Nanobody swaps against a Kocuria HTH cro/C1-type domain

The surface covered by this nanobody lay near the C-terminal end of an HTH cro/C1-type domain-containing protein from Kocuria, and consisted of one face of a helix and the loop following it. All structures and outcomes here came from structure prediction, not measurement, so real binding may differ.

Target sequence: MAERARLFALNLRAAAGSRTLRELGALTGVDHTALSRILDGHVWPDGYTIARLEVRLGVSLWPPYEE

Starting nanobody: QVQLVESGGGPVEAGGSLRLSCAASGRTSSILYMAWFRQAPGKEREFLSVLHWKAGVPSIADSVKGRFTMSRDPAKITVYLQMNGLKPEDTAVYYCAAIRNYGGVPLFDESGYDDWGQGTQVTVSS

Predicted structure:
């Protein structure tokens, strides 16, 4: 659970590249303050927010639970 | 293995509309994303839209935004591409595709997709 949150935040940072939080917010439709909290580990995003981030960024961010 | 079957293509007049369907079968519980691509004669396969399967959240490529929309029916395990305001330059083979694997998969690139349909031809006459 906590490891997956850390991996998600790392994947999100990598996908964001050199974009500012405001640029990332404009691209994804997620408020830049919410993005800051997600990246800092203060807020775990719900599945809908994760999906929006993924399809707007064009990359999968959420590792599967188990295989 | 997931099998994908597109339908709904065909000839249409410029300005017209079509709705494409793509029904999935097989190990459909493994589907993470579904997408639409198209390939015009002599061109590379072009990304059109992707949908996160579980959340039902789509994204549409800028080139067709405002004219094309993507949706799903989870009961039929089917995705749709609604195409409005069709132009002759929309003439192409339209492909449905699915991603079953995770780990930084590129959603806007055909290389990220594990399963593909046979395609359905859309021909827009002027």
């Amino acid at each position: 659970m906590a490891e997956r949150a850390r991996l998600f935040a790392l994947n999100l940072r990598a996908a964001a590249g050199s974009r500012t939080l405001r640029e990332l917010g404009a691209l994804t439709g997620v408020d830049h303050t919410a993005l800051s909290r997600i990246l800092d580990g203060h807020v775990w995003p719900d599945g809908y927010t994760i999906a929006r981030l993924e399809v707007r960024l064009g990359v999968s961010l959420w590792p599967p639970y188990e295989e | 293995q997931v099998q994908l079957v597109e339908s709904g293509g065909g000839p249409v007049e410029a300005g017209g509309s079509l709705r494409l369907s793509c029904a999935a079968s097989g190990r459909t519980s493994s589907i993470l994303y579904m997408a639409w691509f198209r390939q015009a004669p002599g061109k590379e396969r072009e990304f059109l839209s992707v949908l996160h399967w579980k959340a039902g959240v789509p994204s549409i490529a800028d080139s067709v935004k405002g004219r094309f929309t993507m949706s799903r029916d989870p009961a039929k395990i089917t995705v749709y591409l609604q195409m409005n305001g069709l132009k002759p330059e929309d003439t192409a083979v339209y492909y449905c595709a699915a991603i079953r694997n995770y780990g930084g998969v590129p959603l806007f690139d055909e290389s990220g997709y594990d399963d593909w349909g046979q395609g359905t031809q859309v021909t827009v006459s002027s």

Residues are numbered sequentially along each chain, not by an antibody scheme. At the start, CDR2 lay against the target helix, CDR3 ran along the loop, and Tyr33 of CDR1 touched both. Each mutant was made from, and compared with, the best design up to that point, called the working design.

Y33W + G104N + F108I made the modelled interaction much weaker, and no reliable pose was found. The binder's Tyr33 had hydrogen-bonded to target Glu54, its Gly104 backbone had bonded to Ser60, and its Phe108 had rested on Val55, Leu57 and Gly58. Tryptophan lacks the tyrosine hydroxyl, asparagine restricts a glycine backbone, and isoleucine covers less surface than a ring, so any of the swaps could have been responsible.

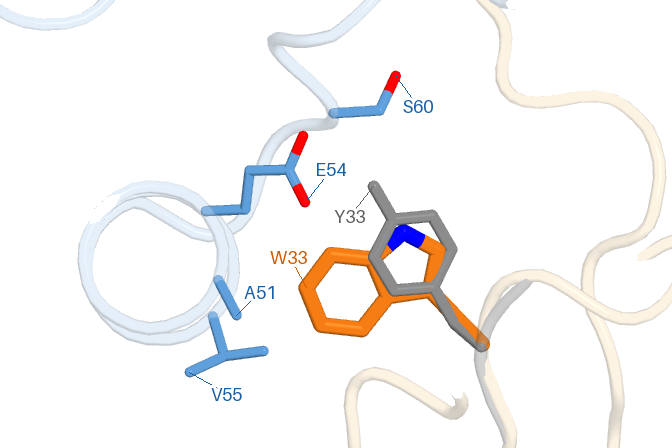
Y33W overlaid on the earlier pose near target Ala51, Glu54, Val55 and Ser60, with the old side chain gray, the new one orange and target residues blue. Throughout, dashed lines are the polar contacts of just the one model drawn; only those that persist from model to model count as bonds in the text.

With L32R + V105T, predicted affinity increased, and this mutant became the working design. In CDR1, Leu32 had made no steady contact, whereas arginine reached out to hydrogen-bond with target Ser60 and the Trp62 backbone. In CDR3, Thr105 kept valine's backbone-to-backbone bond with Ser60 but lost its other bonding to that residue, while neighbouring Gly104 gained a backbone-to-backbone bond there. Either arginine's reach or the adjusted pairing may have helped.

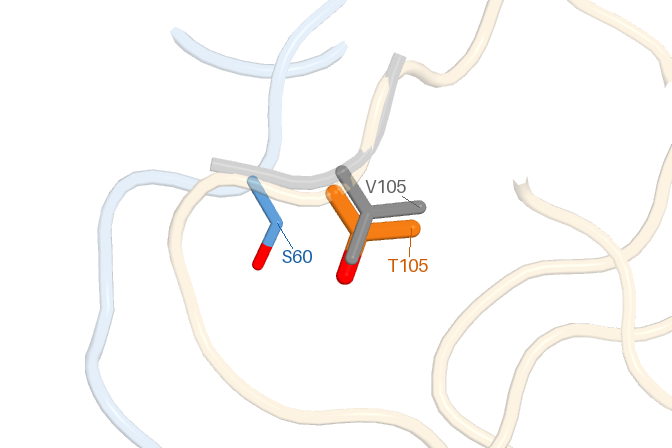
V105T beside target Ser60.

Y33F + Y102G left predicted affinity essentially unchanged and was not kept. The binder's Phe33 lost the hydrogen bond to target Glu54 but still lay against it, and touched Val55 in place of Ser60. Gly102 gave up the tyrosine's contact with target Pro64 and only grazed Ser60. Neither the hydroxyl at 33 nor the ring at 102 appeared essential, although opposing effects could have cancelled.

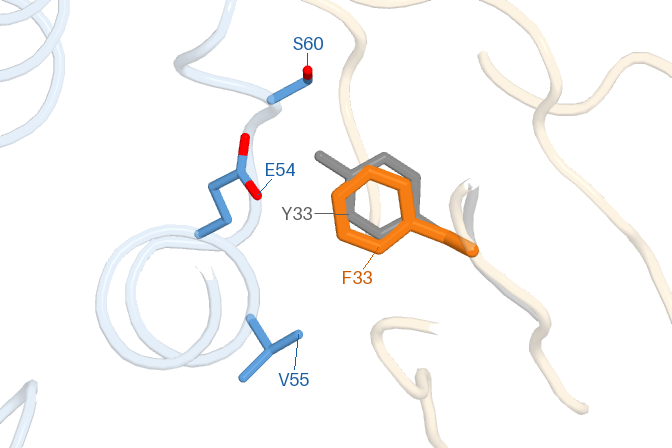
Y33F with target Glu54, Val55 and Ser60.

S30P + T105I + L107N sharply decreased predicted affinity, leaving no dependable pose. The binder's Leu107 had packed against target Glu54, Gly58 and Val59 while its backbone paired with Gly58, and a shorter, polar asparagine would probably fill that site poorly. Isoleucine might also have disturbed the pairing of Thr105 with target Ser60. Ser30 had no steady contact, but proline could have reshaped CDR1.

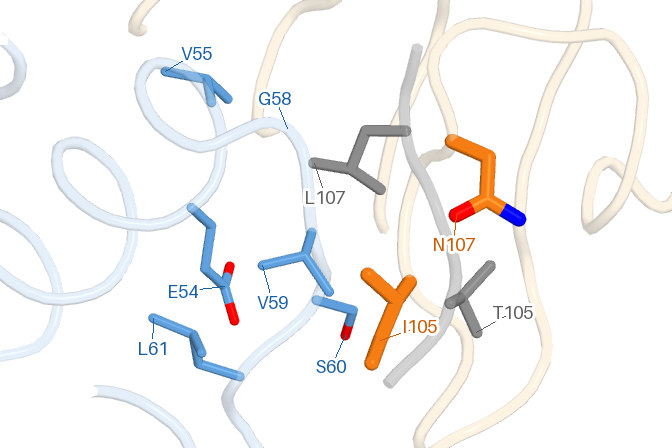
L107N and T105I overlaid on the earlier pose, with target Glu54, Val55 and Gly58 to Leu61.

The modelled interaction was also far weaker for V50D + T105H, which could not be placed with confidence. Val50 in CDR2 had made a hydrophobic contact with target Val55, and aspartate would put a charge against that nonpolar side chain, a likely penalty. Histidine meanwhile added a ring where the binder's backbone met target Ser60.

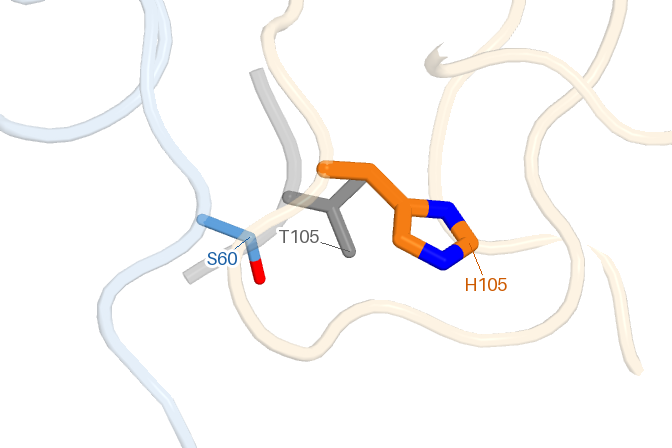
T105H overlaid on the earlier pose beside target Ser60.

Y33Q + L51H + F108Y produced a large decrease in predicted affinity and no credible pose. Glutamine removed the ring that had lain on target Glu54 and Ser60, and tyrosine added a hydroxyl to the ring resting on target Leu57 and Gly58. The binder's Leu51 had scarcely touched target Val55, so any harm from histidine may have arisen within the nanobody itself.

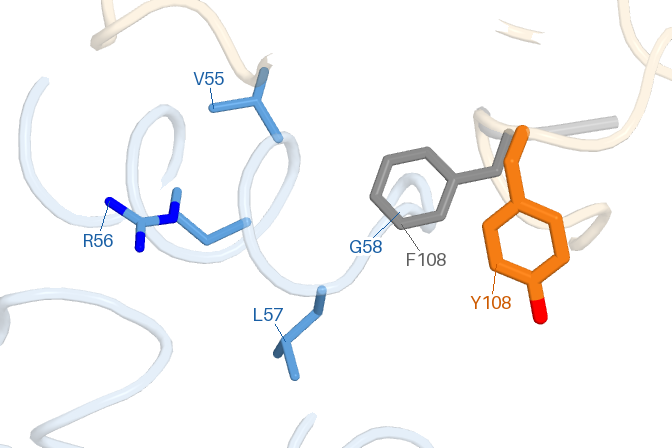
F108Y overlaid on the earlier pose, with target Val55, Arg56, Leu57 and Gly58.

For N101W + L107Q, the modelled interaction became much weaker and the pose uncertain. The binder's Asn101 had no steady partner, though tryptophan's bulk could have altered CDR3. Glutamine, like asparagine before it, put a polar amide where leucine had packed on target Glu54, Gly58 and Val59, suggesting that this site preferred a hydrophobic side chain.

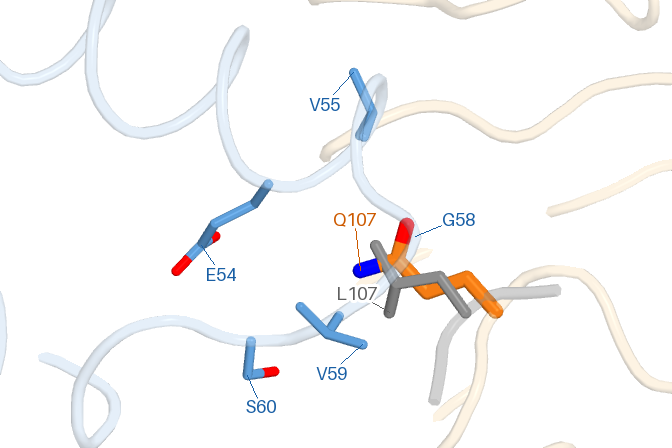
L107Q with target Glu54, Val55, Gly58, Val59 and Ser60.

S59G + Y102L decreased predicted affinity. The binder's Ser59 had both packed on target Val55 and hydrogen-bonded to its backbone, while glycine, with no hydroxyl to offer, barely reached it. Leu102 settled on target Pro63 instead of Pro64, and the whole pose shifted. Losing the serine anchor was a plausible cause, but it was not separated from the leucine swap.

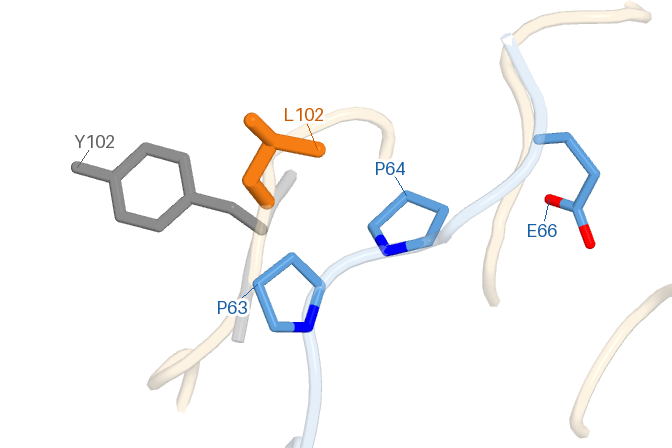
Y102L with target Pro63, Pro64 and Glu66.

Predicted affinity fell steeply with L51I + S59L + L107I, and no trustworthy pose emerged. Leucine at binder position 59 could not repeat serine's hydrogen bond to the target Val55 backbone and needed more room. Isoleucine kept positions 51 and 107 hydrophobic, but its branch close to the backbone may have fitted badly where Leu107 paired with target Gly58.

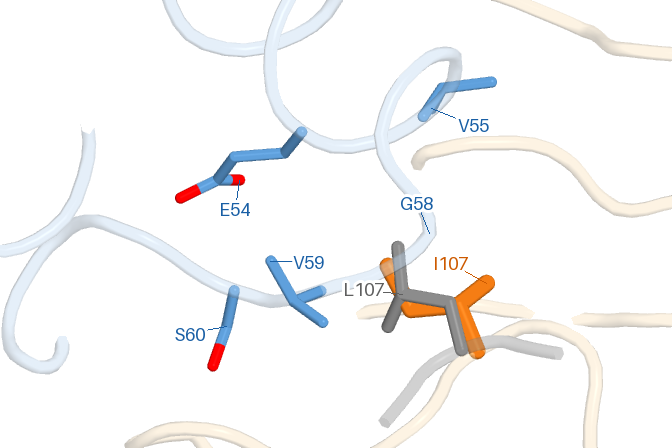
L107I with target Glu54, Val55, Gly58, Val59 and Ser60.

L51F + Y102W + G104S greatly weakened the modelled interaction, with no clear binding pose. Every swap added bulk: at the binder's marginal contact with target Val55, at its ring on Pro64, and at the glycine paired with Ser60. Glycine can adopt backbone angles that other residues resist, so even serine may have strained that pairing.

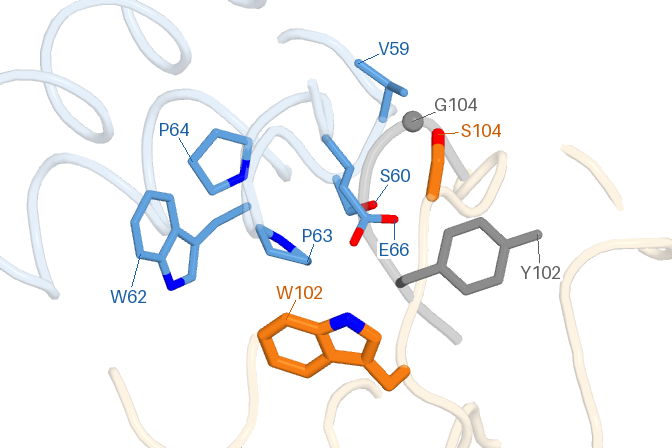
Y102W and G104S with target Val59, Ser60, Trp62, Pro63, Pro64 and Glu66.

V57D + S59T brought a steep decrease in predicted affinity, and the model settled on no pose. The binder's Val57 had packed against Tyr48, Ala51 and Arg52 on the target helix. Aspartate might have been expected to suit the arginine, but it probably served the nonpolar contacts poorly. Threonine retained a hydroxyl at 59, though its extra methyl could have crowded target Val55.

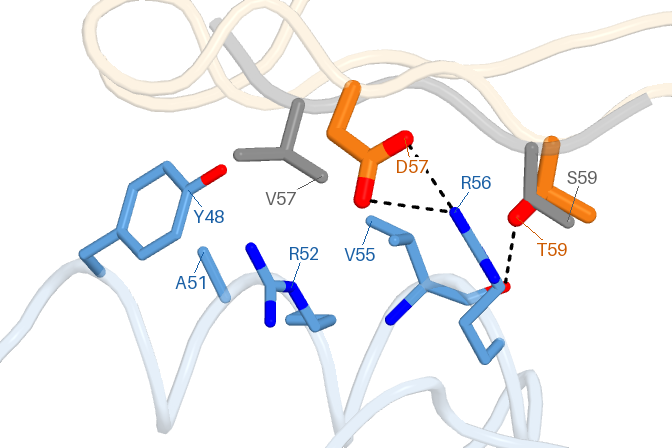
V57D and S59T with target Tyr48, Ala51, Arg52, Val55 and Arg56.

S30K + H52D + G104T left the modelled interaction far weaker and without a reliable pose. His52 in CDR2 had lain on target Ala51, and aspartate there would bring a negative charge near target Glu54, probably causing repulsion. Threonine also put a branched side chain on the glycine paired with target Ser60. The binder's Ser30 had no steady contact to lose.

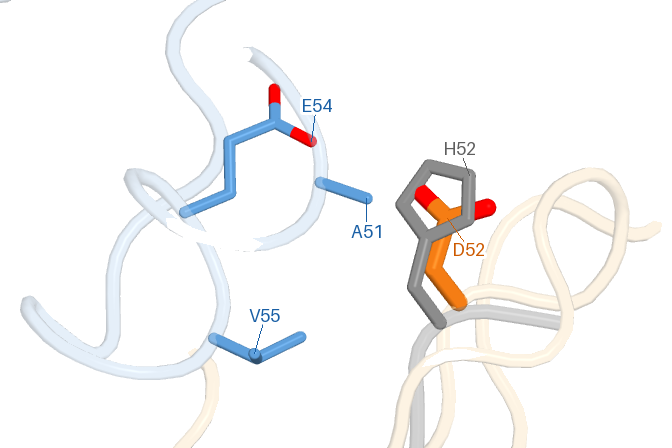
H52D with target Ala51, Glu54 and Val55.

H52K + A55P + P58S strengthened the modelled interaction, and these swaps joined the working design. Lys52 kept the contact with target Ala51 and added packing and a salt bridge with Glu54, which fitted the idea that this spot favored positive charge over negative. The binder's Ala55 had only brushed target Ala51, whereas proline's ring packed on Gly47, Tyr48 and Ala51. Position 58 remained marginal to target Val55. Lysine and proline were the likelier contributors, though neither was tested alone.

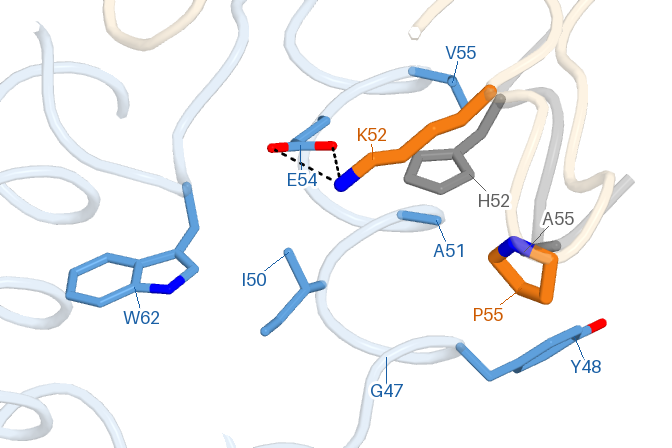
H52K and A55P with target Gly47, Tyr48, Ile50, Ala51, Glu54, Val55 and Trp62.

Predicted affinity increased with R32I + Y102G + E110P, which became the working design. The binder's Arg32 had by then lost its steady contacts, and neither Ile32 nor either residue at 110 made any. Gly102 gave up the tyrosine's packing, by now on target Pro63, yet Gly103 gained a backbone-to-backbone bond with target Trp62 and Tyr33 gained a hydrogen bond to Ser60. In exchange, Pro55 left target Gly47, and Gly104 and Thr105 lost some bonding to Ser60 while keeping their backbone pairing. CDR3 may have reseated more favorably, but Y102G had brought no gain alongside Y33F, so glycine alone could not be credited.

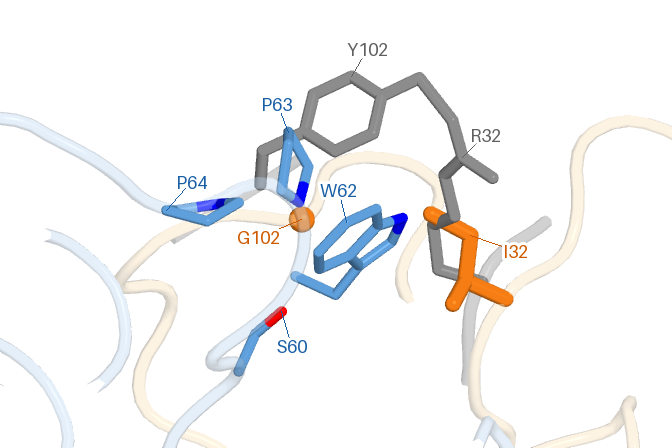
Y102G and R32I with target Ser60, Trp62, Pro63 and Pro64.

Y33D + G103Y + L107Y weakened the modelled interaction severely, and no pose was convincing. Aspartate replaced a hydrogen-bond donor to target Glu54 with a like charge. The new tyrosines added large rings at Gly103, whose backbone had bonded to target Ser60 and Trp62, and at Leu107, which had paired with Gly58. Repulsion and crowding were both plausible.

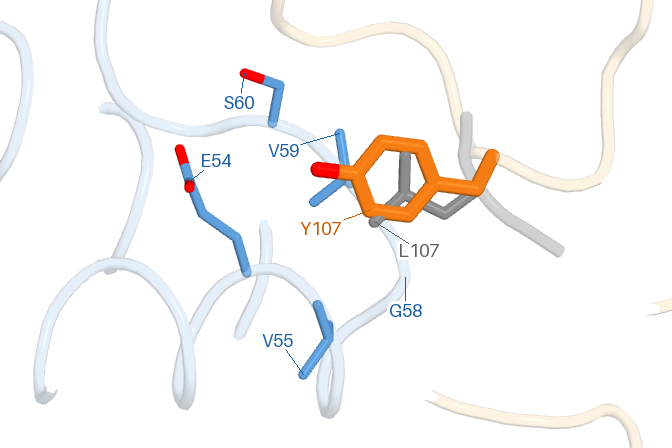
L107Y with target Glu54, Val55, Gly58, Val59 and Ser60.

After K52L + G103W + L107H, predicted affinity was far lower and the pose unresolved. Leucine could not form the lysine's salt bridge with target Glu54. Tryptophan put bulk where the binder's backbone approached target Ser60 and Trp62, and histidine brought a polar ring to the leucine site on Gly58 and Val59.

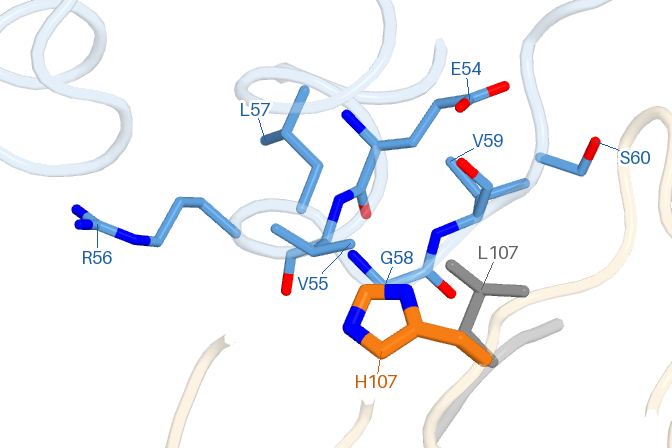
L107H overlaid on the earlier pose, with target Glu54 to Ser60.

K54S + N101S made no appreciable difference to the modelled interaction and was not carried forward. Neither binder position, one in CDR2 and the other in CDR3, touched the target steadily before or after, which probably explained their tolerance of a small polar residue.

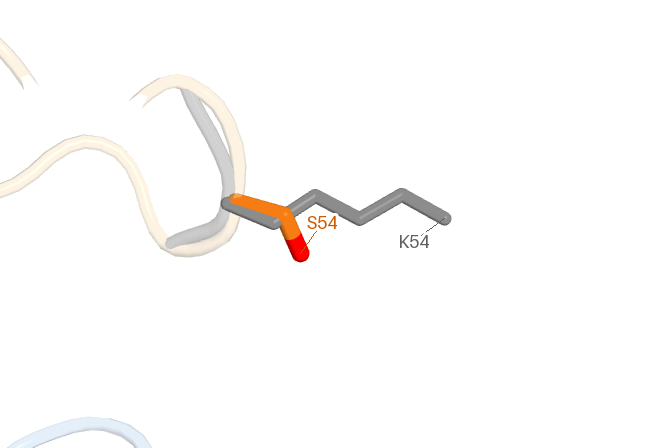
K54S, with no target residue close enough to be drawn.

P55D + G103Y + P106Y decreased predicted affinity greatly. The binder's Asp55 kept target Ala51 but lost Tyr48. Tyr103 packed on target Trp62 and Pro63 at the cost of the glycine's backbone bonds to Ser60 and Trp62. Tyr106 reached target Val59 where proline had only skimmed Gly58, and Gly102 picked up a backbone bond to Ser60. These additions apparently did not compensate for the lost helix contact and backbone bonds.

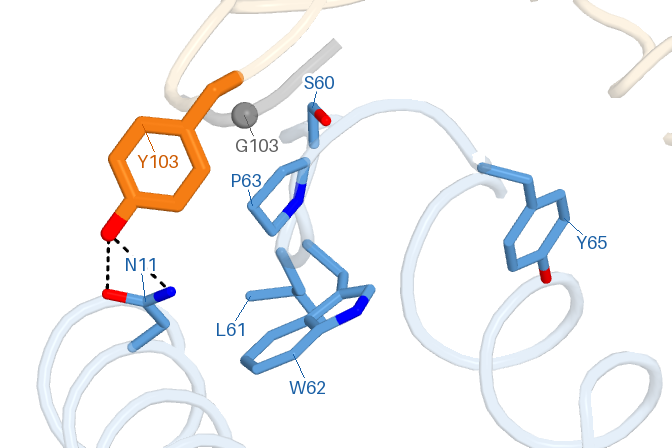
G103Y with target Asn11, Ser60, Leu61, Trp62, Pro63 and Tyr65.

The best design overall was the one reached with R32I + Y102G + E110P. Relative to the start it carried L32I + H52K + A55P + P58S + Y102G + V105T + E110P, and it had a much higher predicted affinity and a confidently modelled interface.

Final nanobody: QVQLVESGGGPVEAGGSLRLSCAASGRTSSIIYMAWFRQAPGKEREFLSVLKWKPGVSSIADSVKGRFTMSRDPAKITVYLQMNGLKPEDTAVYYCAAIRNGGGTPLFDPSGYDDWGQGTQVTVSS

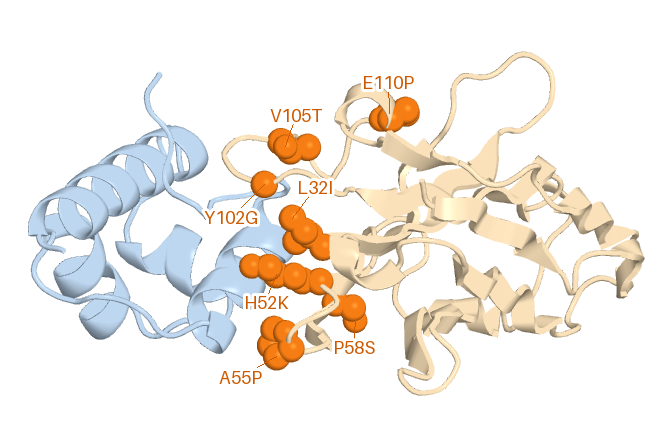
The whole final complex, with the target pale blue, the binder pale orange and side chains that differ from the start as orange spheres.

On the target helix, the predictions favored compact nonpolar side chains: binder Pro55 and Val57 against Tyr48 and Ala51, and Val50 against Val55, with a small hydroxyl from Ser59 bonding to the Val55 backbone. Target Glu54 was best served by a positive charge at binder position 52 and an aromatic ring at 33. Along the target loop, they favored backbone pairing, with binder Gly103 meeting Trp62, Gly104 and Thr105 meeting Ser60, and Leu107 meeting Gly58. Leu107 and Phe108 supplied hydrophobic cover where the helix joined the loop, while position 102 needed no large side chain.

The predictions disfavored aspartate facing the helix, any side chain at binder positions 103 or 104 among those tried, and every replacement tried for Ser59, Leu107 or Phe108. Because swaps always came in groups, these preferences remained inferences from recurring patterns rather than the isolated effects of single residues.